Mutations in a nanobody directed at a viral sliding clamp

The target was a viral sliding clamp, a type of protein that encircles DNA and tethers the replication machinery to it.

Target sequence: MQLSKETVEILSNFAKINPSVVLKPGTFINTKSVNNVLYASATIKDQIDSELRIYSLGELIGVANMIGLPAQVTEDGEYITIKNAAGGKSMAKIKMAEAGTIIHPKKAISIPTASVVFELTEEQLKQIMKSASTMSLVDLHFVNDGRKILARLTGGDANSNTFEIPVADDYEGNDANFDFIVALGNMKMTDAKYKVMIAKEGAICFEGANASYIISLDAKSKYTA

Starting nanobody: QVQLAETGGGLVQPGGARTLSCAASESDFEFFVMGWYRQAPGKPRELVAEIGLQGISNYGDSLKGRFTISRDNAANTVNLQMNNLAPEDTALYYCNARDFFVVAPEHYWGQGTQVTVSS

Predicted structure:
């Protein structure tokens, strides 16, 4: 495959979710956290020609940046070879992980039926993440307040400090009462605009232009139609 | 193919309690919405309780908060705690599973376990 800067940026984000990855033939890539509560996927512009089992995604990214992008990435079943696509003489070889040694998604997943749908702006996401860091808050609640959705940050107990902002004034599913809870430690997405799709069965999707993220909701989440 | 095995049925006195358990043969158990249904003789099968991927639960309207569903994703089990049982709770109780991430999923059913409430 020819590995572009844009694909390396997506893979750098995936490395925050799982240090290993399995790349399969095509243009679709995915990963999941080892504890299986966070799934991420993307359609990349680069064509993957054959399966690449990468034990240390951080090492591959570091080598690709060192060699220079775009990089030519090939494999012989035992090693992954990285060269500059412009025909430079530098070459790196990384041993391919053995089959079955990497935790990775067995299938692509998506939200089949959303109970609540709204848009989260990049500015709102930045404010949520910055406020959580500043105030040491760990849970993100999406709650309805009449006809709007509030993003409410809380700590781990009933007496915690809180922060909240409105994130939607008009949304799909506004005939229901809900409190959907996401652990902020699982919010590994990049700063961007996201279409947010929440399933009452216990999943939330952040669908962005470059990648999509599906996170399991906390068991204390509530939904009443 | 998911296989489900229910246990914990039997005879119980009115006002008594019972826990039903369901063991699932599935490596991706955390992707399944699990549930308990019941069917009394001559009546349609009805939802008792449903539990989402990480524990969000939903109950049938007629149960008045007497039942509690729980799941253990590490053990591939789902439990139904039934309290203050009455003769109208007499039924065959079925474990149910469906893959949440599949559009129009197949429902997998156990063989059922009989709960009989009588003096």
């Amino acid at each position: 495959m020819q590995l572009s800067k844009e694909t390396v940026e997506i893979l750098s984000n995936f490395a925050k979710i799982n240090p290993s990855v399995v790349l399969k033939p095509g243009t679709f890539i995915n990963t999941k956290s080892v504890n299986n509560v966070l799934y991420a996927s993307a359609t990349i512009k680069d064509q993957i020609d054959s399966e690449l089992r990468i034990y240390s995604l951080g090492e591959l990214i570091g080598v690709a940046n060192m060699i220079g992008l775009p990089a030519q990435v090939t494999e012989d079943g035992e090693y992954i070879t990285i060269k500059n696509a412009a025909g430079g003489k530098s070459m790196a070889k990384i041993k391919m992980a053995e089959a079955g040694t990497i935790i990775h998604p067995k299938k692509a997943i998506s939200i089949p039926t959303a109970s609540v749908v709204f848009e989260l702006t990049e500015e709102q996401l930045k404010q949520i993440m910055k406020s959580a860091s500043t105030m040491s808050l760990v849970d993100l609640h999406f709650v309805n307040d009449g006809r709007k959705i509030l993003a409410r940050l809380t700590g781990g107990d009933a007496n915690s400090n809180t922060f909240e902002i409105p994130v939607a004034d008009d949304y799909e599913g506004n005939d229901a009462n809900f409190d959907f809870i996401v652990a902020l430690g699982n919010m590994k997405m990049t700063d961007a605009k996201y279409k947010v799709m929440i399933a009452k069965e216990g999943a939330i999707c952040f669908e962005g232009a470059n990648a999509s993220y599906i996170i399991s909701l906390d068991a204390k989440s509530k939904y009443t139609a | 193919q998911v296989q489900l095995a229910e246990t914990g049925g039997g005879l119980v006195q009115p006002g008594g309690a019972r826990t039903l358990s369901c063991a699932a043969s599935e490596s991706d158990f955390e992707f399944f919405v699990m549930g308990w249904y019941r069917q009394a003789p001559g009546k349609p099968r009805e939802l008792v309780a449903e539990i989402g991927l990480q524990g969000i639960s939903n109950y049938g309207d007629s149960l008045k908060g007497r039942f509690t569903i729980s799941r253990d994703n590490a053990a591939n089990t789902v439990n139904l705690q039934m309290n203050n049982l009455a003769p109208e709770d007499t039924a065959l109780y079925y474990c149910n599973a469906r893959d949440f991430f599949v559009v129009a999923p197949e429902h997998y059913w156990g063989q059922g376990t009989q709960v009989t409430v009588s003096s």

The site on the target combined a nonpolar patch (Ile109, Pro112, Ala199, Ala203, Ile214) with Asn36, the charged Lys107 and Glu201, and the stretch from Ser216 to Ser221. All structures and binding outcomes were computed, and none was measured. Numbering is sequential along each chain, not by an antibody scheme. Every mutation was in the nanobody and was made on the best design so far.

Mutant 1. Q54G + R98Y was a better predicted binder than the starting design. In CDR2, Gln54 had packed against target Ser216, whereas glycine only skimmed target Glu201, Gly202 and Leu217 to Ala219. In CDR3, tyrosine gave up the salt bridge from Arg98 to target Glu201. Lost contacts do not explain a gain, although glycine may have let CDR2 settle more comfortably. Both mutations were carried forward.

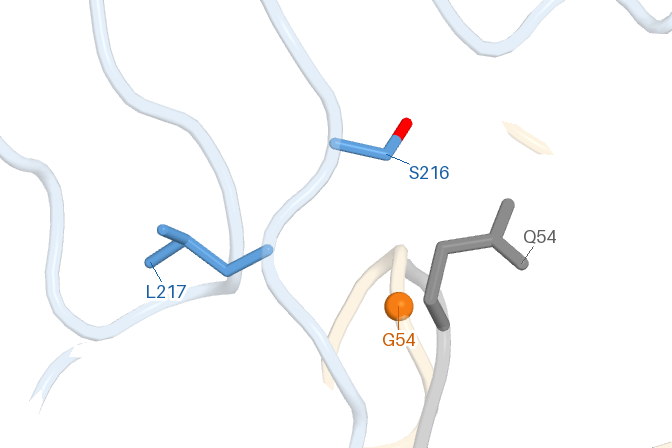
Q54G near target Ser216 and Leu217, with the old side chain in gray, the new one in orange and target residues in blue. These views use one predicted model apiece and draw its polar contacts as dashes; the description keeps to bonds found in a majority of the models.

Mutant 2. S27Y + G55D gave a poorer predicted binder. Ser27 in CDR1 had grazed target Lys106, but tyrosine found no lasting partner. Asp55 in CDR2, like the glycine before it, only brushed target Ala219, which offers a carboxylate no charge partner. Added packing by nanobody Leu53 and Phe101 evidently did not compensate, and the pair was dropped.

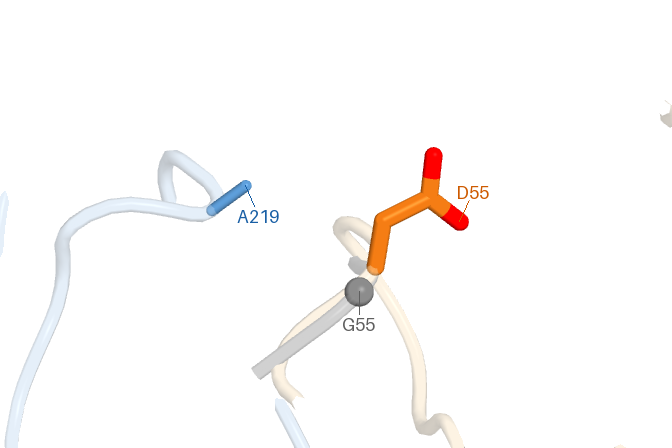
G55D beside target Ala219.

Mutant 3. With D28G + G55A, the nanobody became a far poorer predicted binder. Glycine removed the light contact of CDR1 Asp28 with target Lys106 and Lys107, and presumably a favorable charge attraction. Ala55 packed on target Ala219 while nanobody Ile56 lost that contact, suggesting that the new methyl group merely displaced a neighbor. Neither mutation was kept.

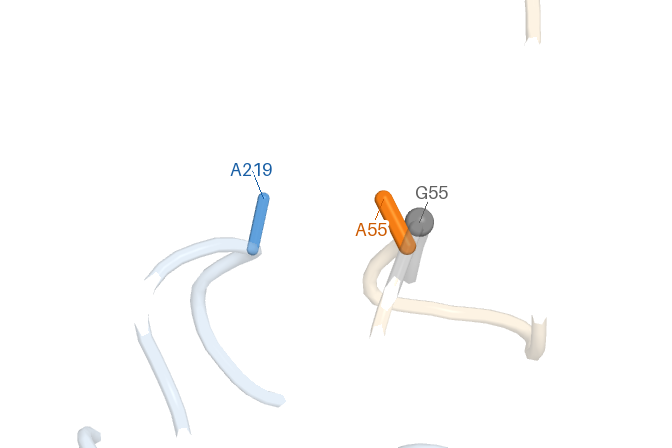
G55A next to target Ala219.

Mutant 4. I56V + F100L + V103P made a better predicted binder. Val56 in CDR2 retained isoleucine's packing on target Leu217, Ala219 and Ser221 and added Gly202. In CDR3, Leu100 held target Ala199 and Glu201 but lost phenylalanine's contact with Pro112, which Pro103 covered as valine had. Nanobody Leu53 and Phe101 gained packing on target Gly202 and Ala203, respectively. Smaller side chains may have allowed closer seating, even though nanobody Glu50 now lay near the like-charged target Glu201. This became the best design so far.

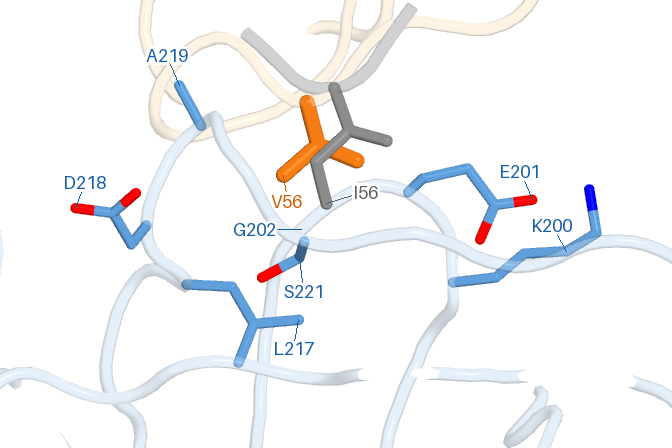
I56V among target residues including Gly202, Leu217, Ala219 and Ser221.

Mutant 5. A better predicted binder resulted from S57T + E106P. Neither position, in CDR2 and CDR3 respectively, had a steady target contact before or after, and nanobody Val56 lost its packing on target Ala219. The contacts therefore left the gain unexplained, though proline may have stiffened CDR3. Both mutations were retained.

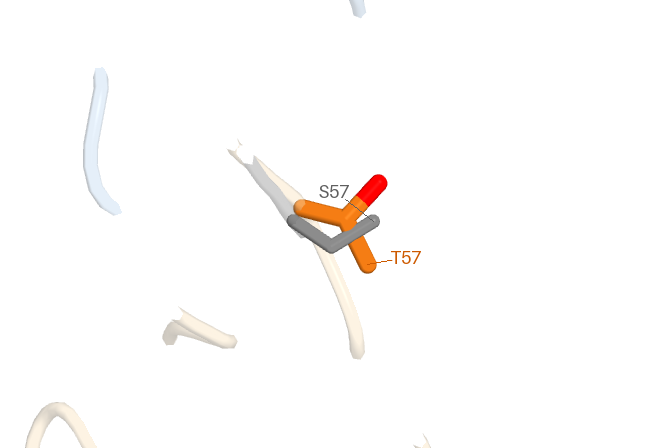
S57T, with no target residue close enough to be drawn.

Mutant 6. D28S + L100V was a far poorer predicted binder. Ser28 lost aspartate's light contact with target Lys106 and Lys107. The shorter Val100 still packed on target Glu201 but no longer reached Ala199. Either loss could have outweighed the return of nanobody Val56 to target Ala219, and the mutant was discarded.

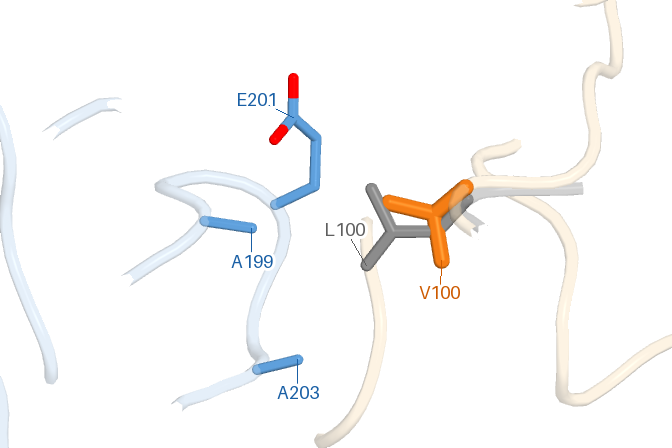
L100V with target Ala199, Glu201 and Ala203.

Mutant 7. V56I + Y98E also produced a far poorer predicted binder and was set aside. Ile56 packed on target Ala219 and Ser221 in place of Gly202. Glu98 lost tyrosine's slight contact with target Glu201, possibly through charge repulsion. CDR1 rearranged as well: Asp28 gained a salt bridge to target Lys32 and a hydrogen bond to the backbone of target Lys106, while Phe31 lost its packing on target Lys107.

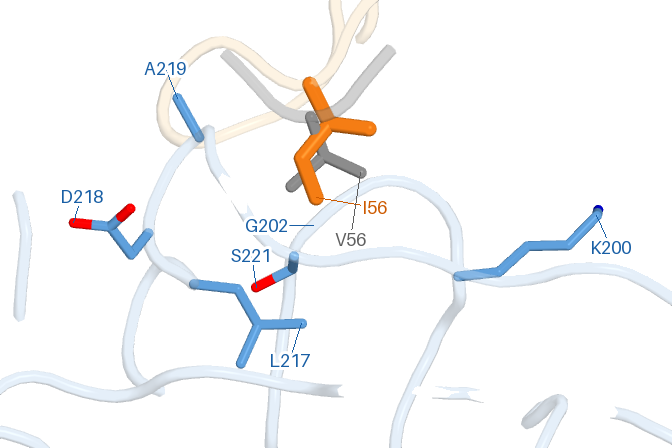
V56I near target residues including Gly202, Ala219 and Ser221.

Mutant 8. G54R + L100G was a far poorer predicted binder, with no reliable pose. In the best design so far, Gly54 formed a backbone hydrogen bond with target Ala219, an approach perhaps too close to admit arginine. Gly100 had no side chain to replace leucine's packing on target Ala199 and Glu201. Both mutations were dropped.

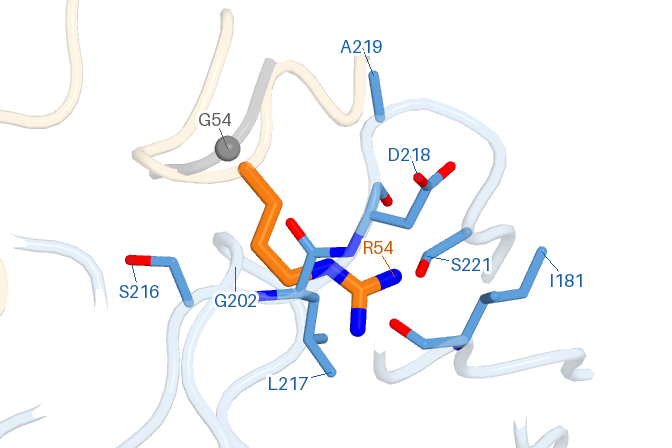
G54R laid onto the earlier design's pose, near target Gly202 and Ser216 to Ala219.

Mutant 9. The combination S27G + L100K + V102D yielded a far poorer predicted binder that could not be placed confidently, and it was not kept. Ser27 and Val102 had only grazed target Lys106 and Pro112, respectively, while Leu100 had packed on target Ala199 and Glu201. Charging two nonpolar CDR3 positions probably suited the greasy patch badly, even with target Glu201 available to the lysine.

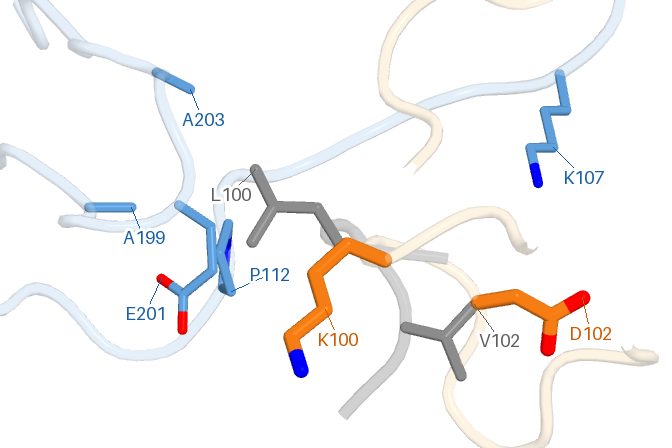
L100K and V102D with target residues including Pro112, Ala199 and Glu201.

Mutant 10. D99Y + L100I was a poorer predicted binder. Tyrosine traded the salt bridge between CDR3 Asp99 and target Lys107 for a slight touch on target Ile109. Ile100, like valine, kept target Glu201 but lost Ala199, suggesting that branching near the backbone fitted less well. Nanobody Phe31 also lost its packing on target Lys107 and Ile109. The best design so far was unchanged.

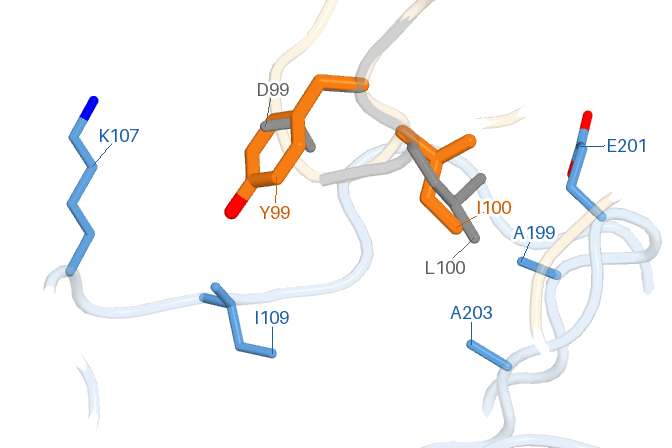
L100I and D99Y with target residues including Lys107, Ile109, Ala199 and Glu201.

Mutant 11. D28E + L53K gave a far poorer predicted binder whose pose was uncertain. Leu53 in CDR2 had packed on target Gly202 and formed a backbone hydrogen bond with target Glu201, a snug setting that may disfavor a charged side chain. Glu28 preserved the negative charge that had lain by target Lys106 and Lys107, but its extra length could also have mattered. Neither was carried forward.

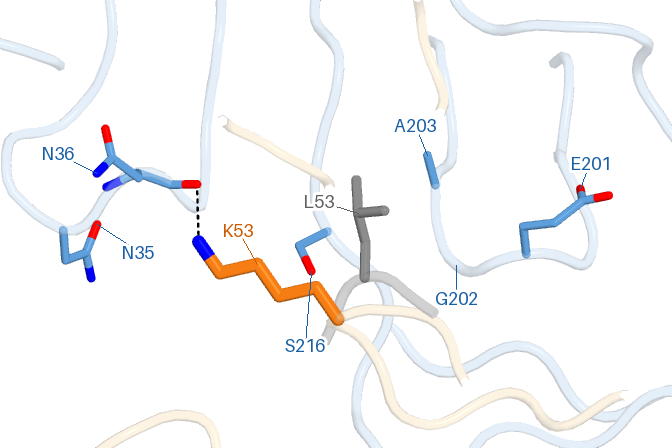
L53K near target residues including Asn36, Glu201 and Gly202.

Mutant 12. For G55E + L100P, the result was a far poorer predicted binder without a dependable pose. Gly55 had brushed target Ala219, and every replacement there accompanied a decline, perhaps because CDR2 needed glycine's backbone freedom. Proline may have distorted CDR3 where Leu100 had met target Ala199 and Glu201. The pair was discarded.

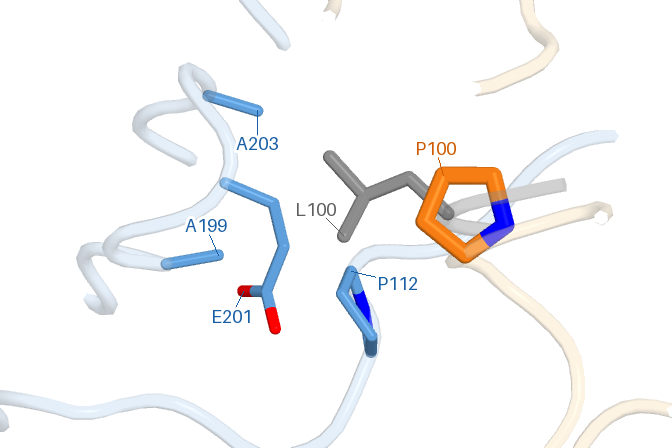
L100P with target Pro112, Ala199, Glu201 and Ala203.

Mutant 13. S27T + E30D + L100A was a far poorer predicted binder, again with no confident placement. In CDR1, Ser27 had skimmed target Lys106 and Glu30 had packed on target Asn36. Asp30 and Ala100 may have been too short to reach target Asn36 and Ala199, respectively, but their effects could not be separated. None was retained.

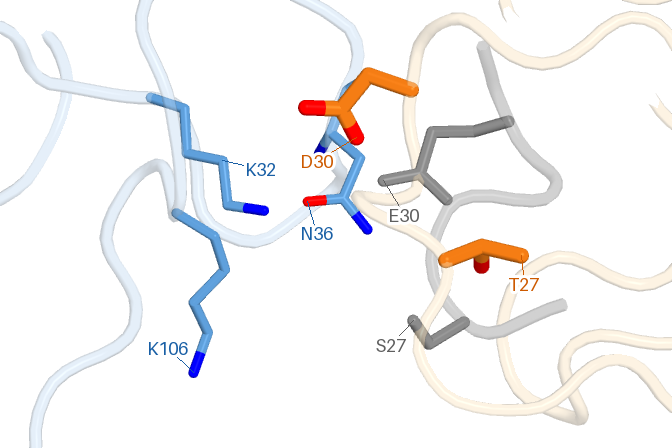
E30D and S27T near target Lys32, Asn36 and Lys106.

Mutant 14. A far poorer predicted binder, lacking a trustworthy pose, came from S27A + D28V + D99T. Ser27 and Asp28 had lightly touched target Lys106, and Asp99 had formed the salt bridge to target Lys107. Removing both carboxylates probably left this positive stretch without a charge partner. The mutant was dropped.

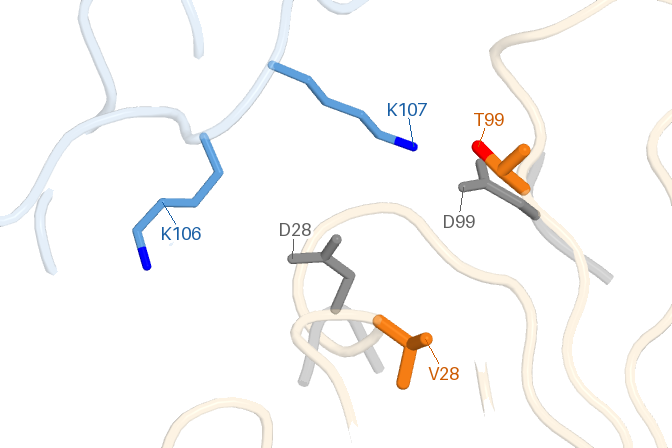
D28V and D99T beside target Lys106 and Lys107.

Mutant 15. E30Q + L53Q + Y98F was a far poorer predicted binder and was not kept. Gln30 only grazed target Asn36, where glutamate had packed. Gln53 also brushed that residue, having lost leucine's packing on target Gly202 and backbone hydrogen bond to target Glu201. Phe98 skimmed target Glu201 much as tyrosine had. Nanobody Phe31 lost target Ile109, although Val56 and Phe101 gained packing. The loosened hold at position 53 was a plausible cause.

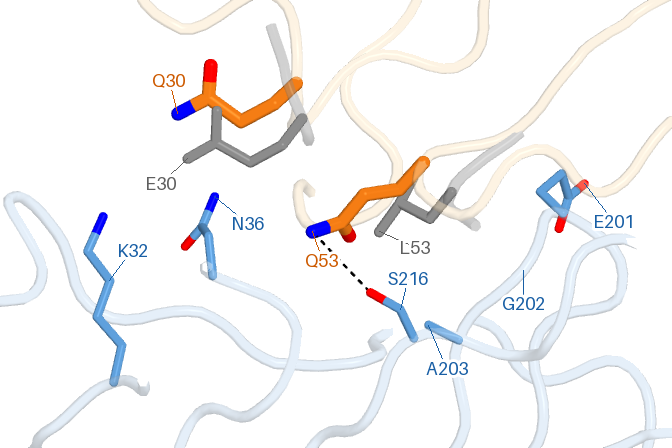
L53Q and E30Q with target residues including Asn36, Glu201 and Gly202.

The best design overall was mutant 5, carrying Q54G + I56V + S57T + R98Y + F100L + V103P + E106P. It was a far better predicted binder than the starting nanobody, and its interface was modelled with confidence.

Final sequence: QVQLAETGGGLVQPGGARTLSCAASESDFEFFVMGWYRQAPGKPRELVAEIGLGGVTNYGDSLKGRFTISRDNAANTVNLQMNNLAPEDTALYYCNAYDLFVPAPPHYWGQGTQVTVSS

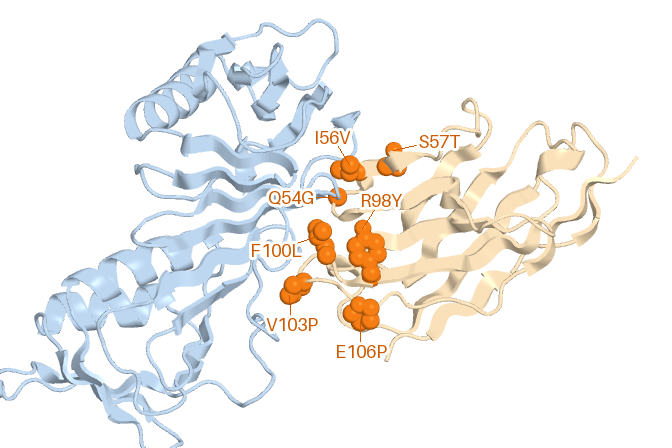
The final complex, with the target in pale blue, the nanobody in pale orange and side chains that differ from the start as orange spheres.

Because mutations always came in groups, preferences at single positions remained inferences. The predictions favored a nonpolar CDR3, with Leu100 on target Ala199 and Glu201, Phe101 on target Ile109, Ala203 and Ile214, and Pro103 on target Pro112. They favored a compact CDR2, with Leu53 and Val56 against target Gly202, glycines at 54 and 55, and backbone hydrogen bonds from Leu53 and Gly54 to target Glu201 and Ala219, respectively. Aspartates at nanobody positions 28 and 99 suited target Lys106 and Lys107, while nanobody Glu30 packed on target Asn36, Phe31 on target Lys107 and Ile109, and Val33 on target Glu201. A salt bridge to target Glu201 appeared dispensable. The predictions disfavored replacing either aspartate, placing polar residues at 53, enlarging 54 or 55, adding negative charge at 98, and exchanging Leu100 for a smaller, beta-branched or charged residue.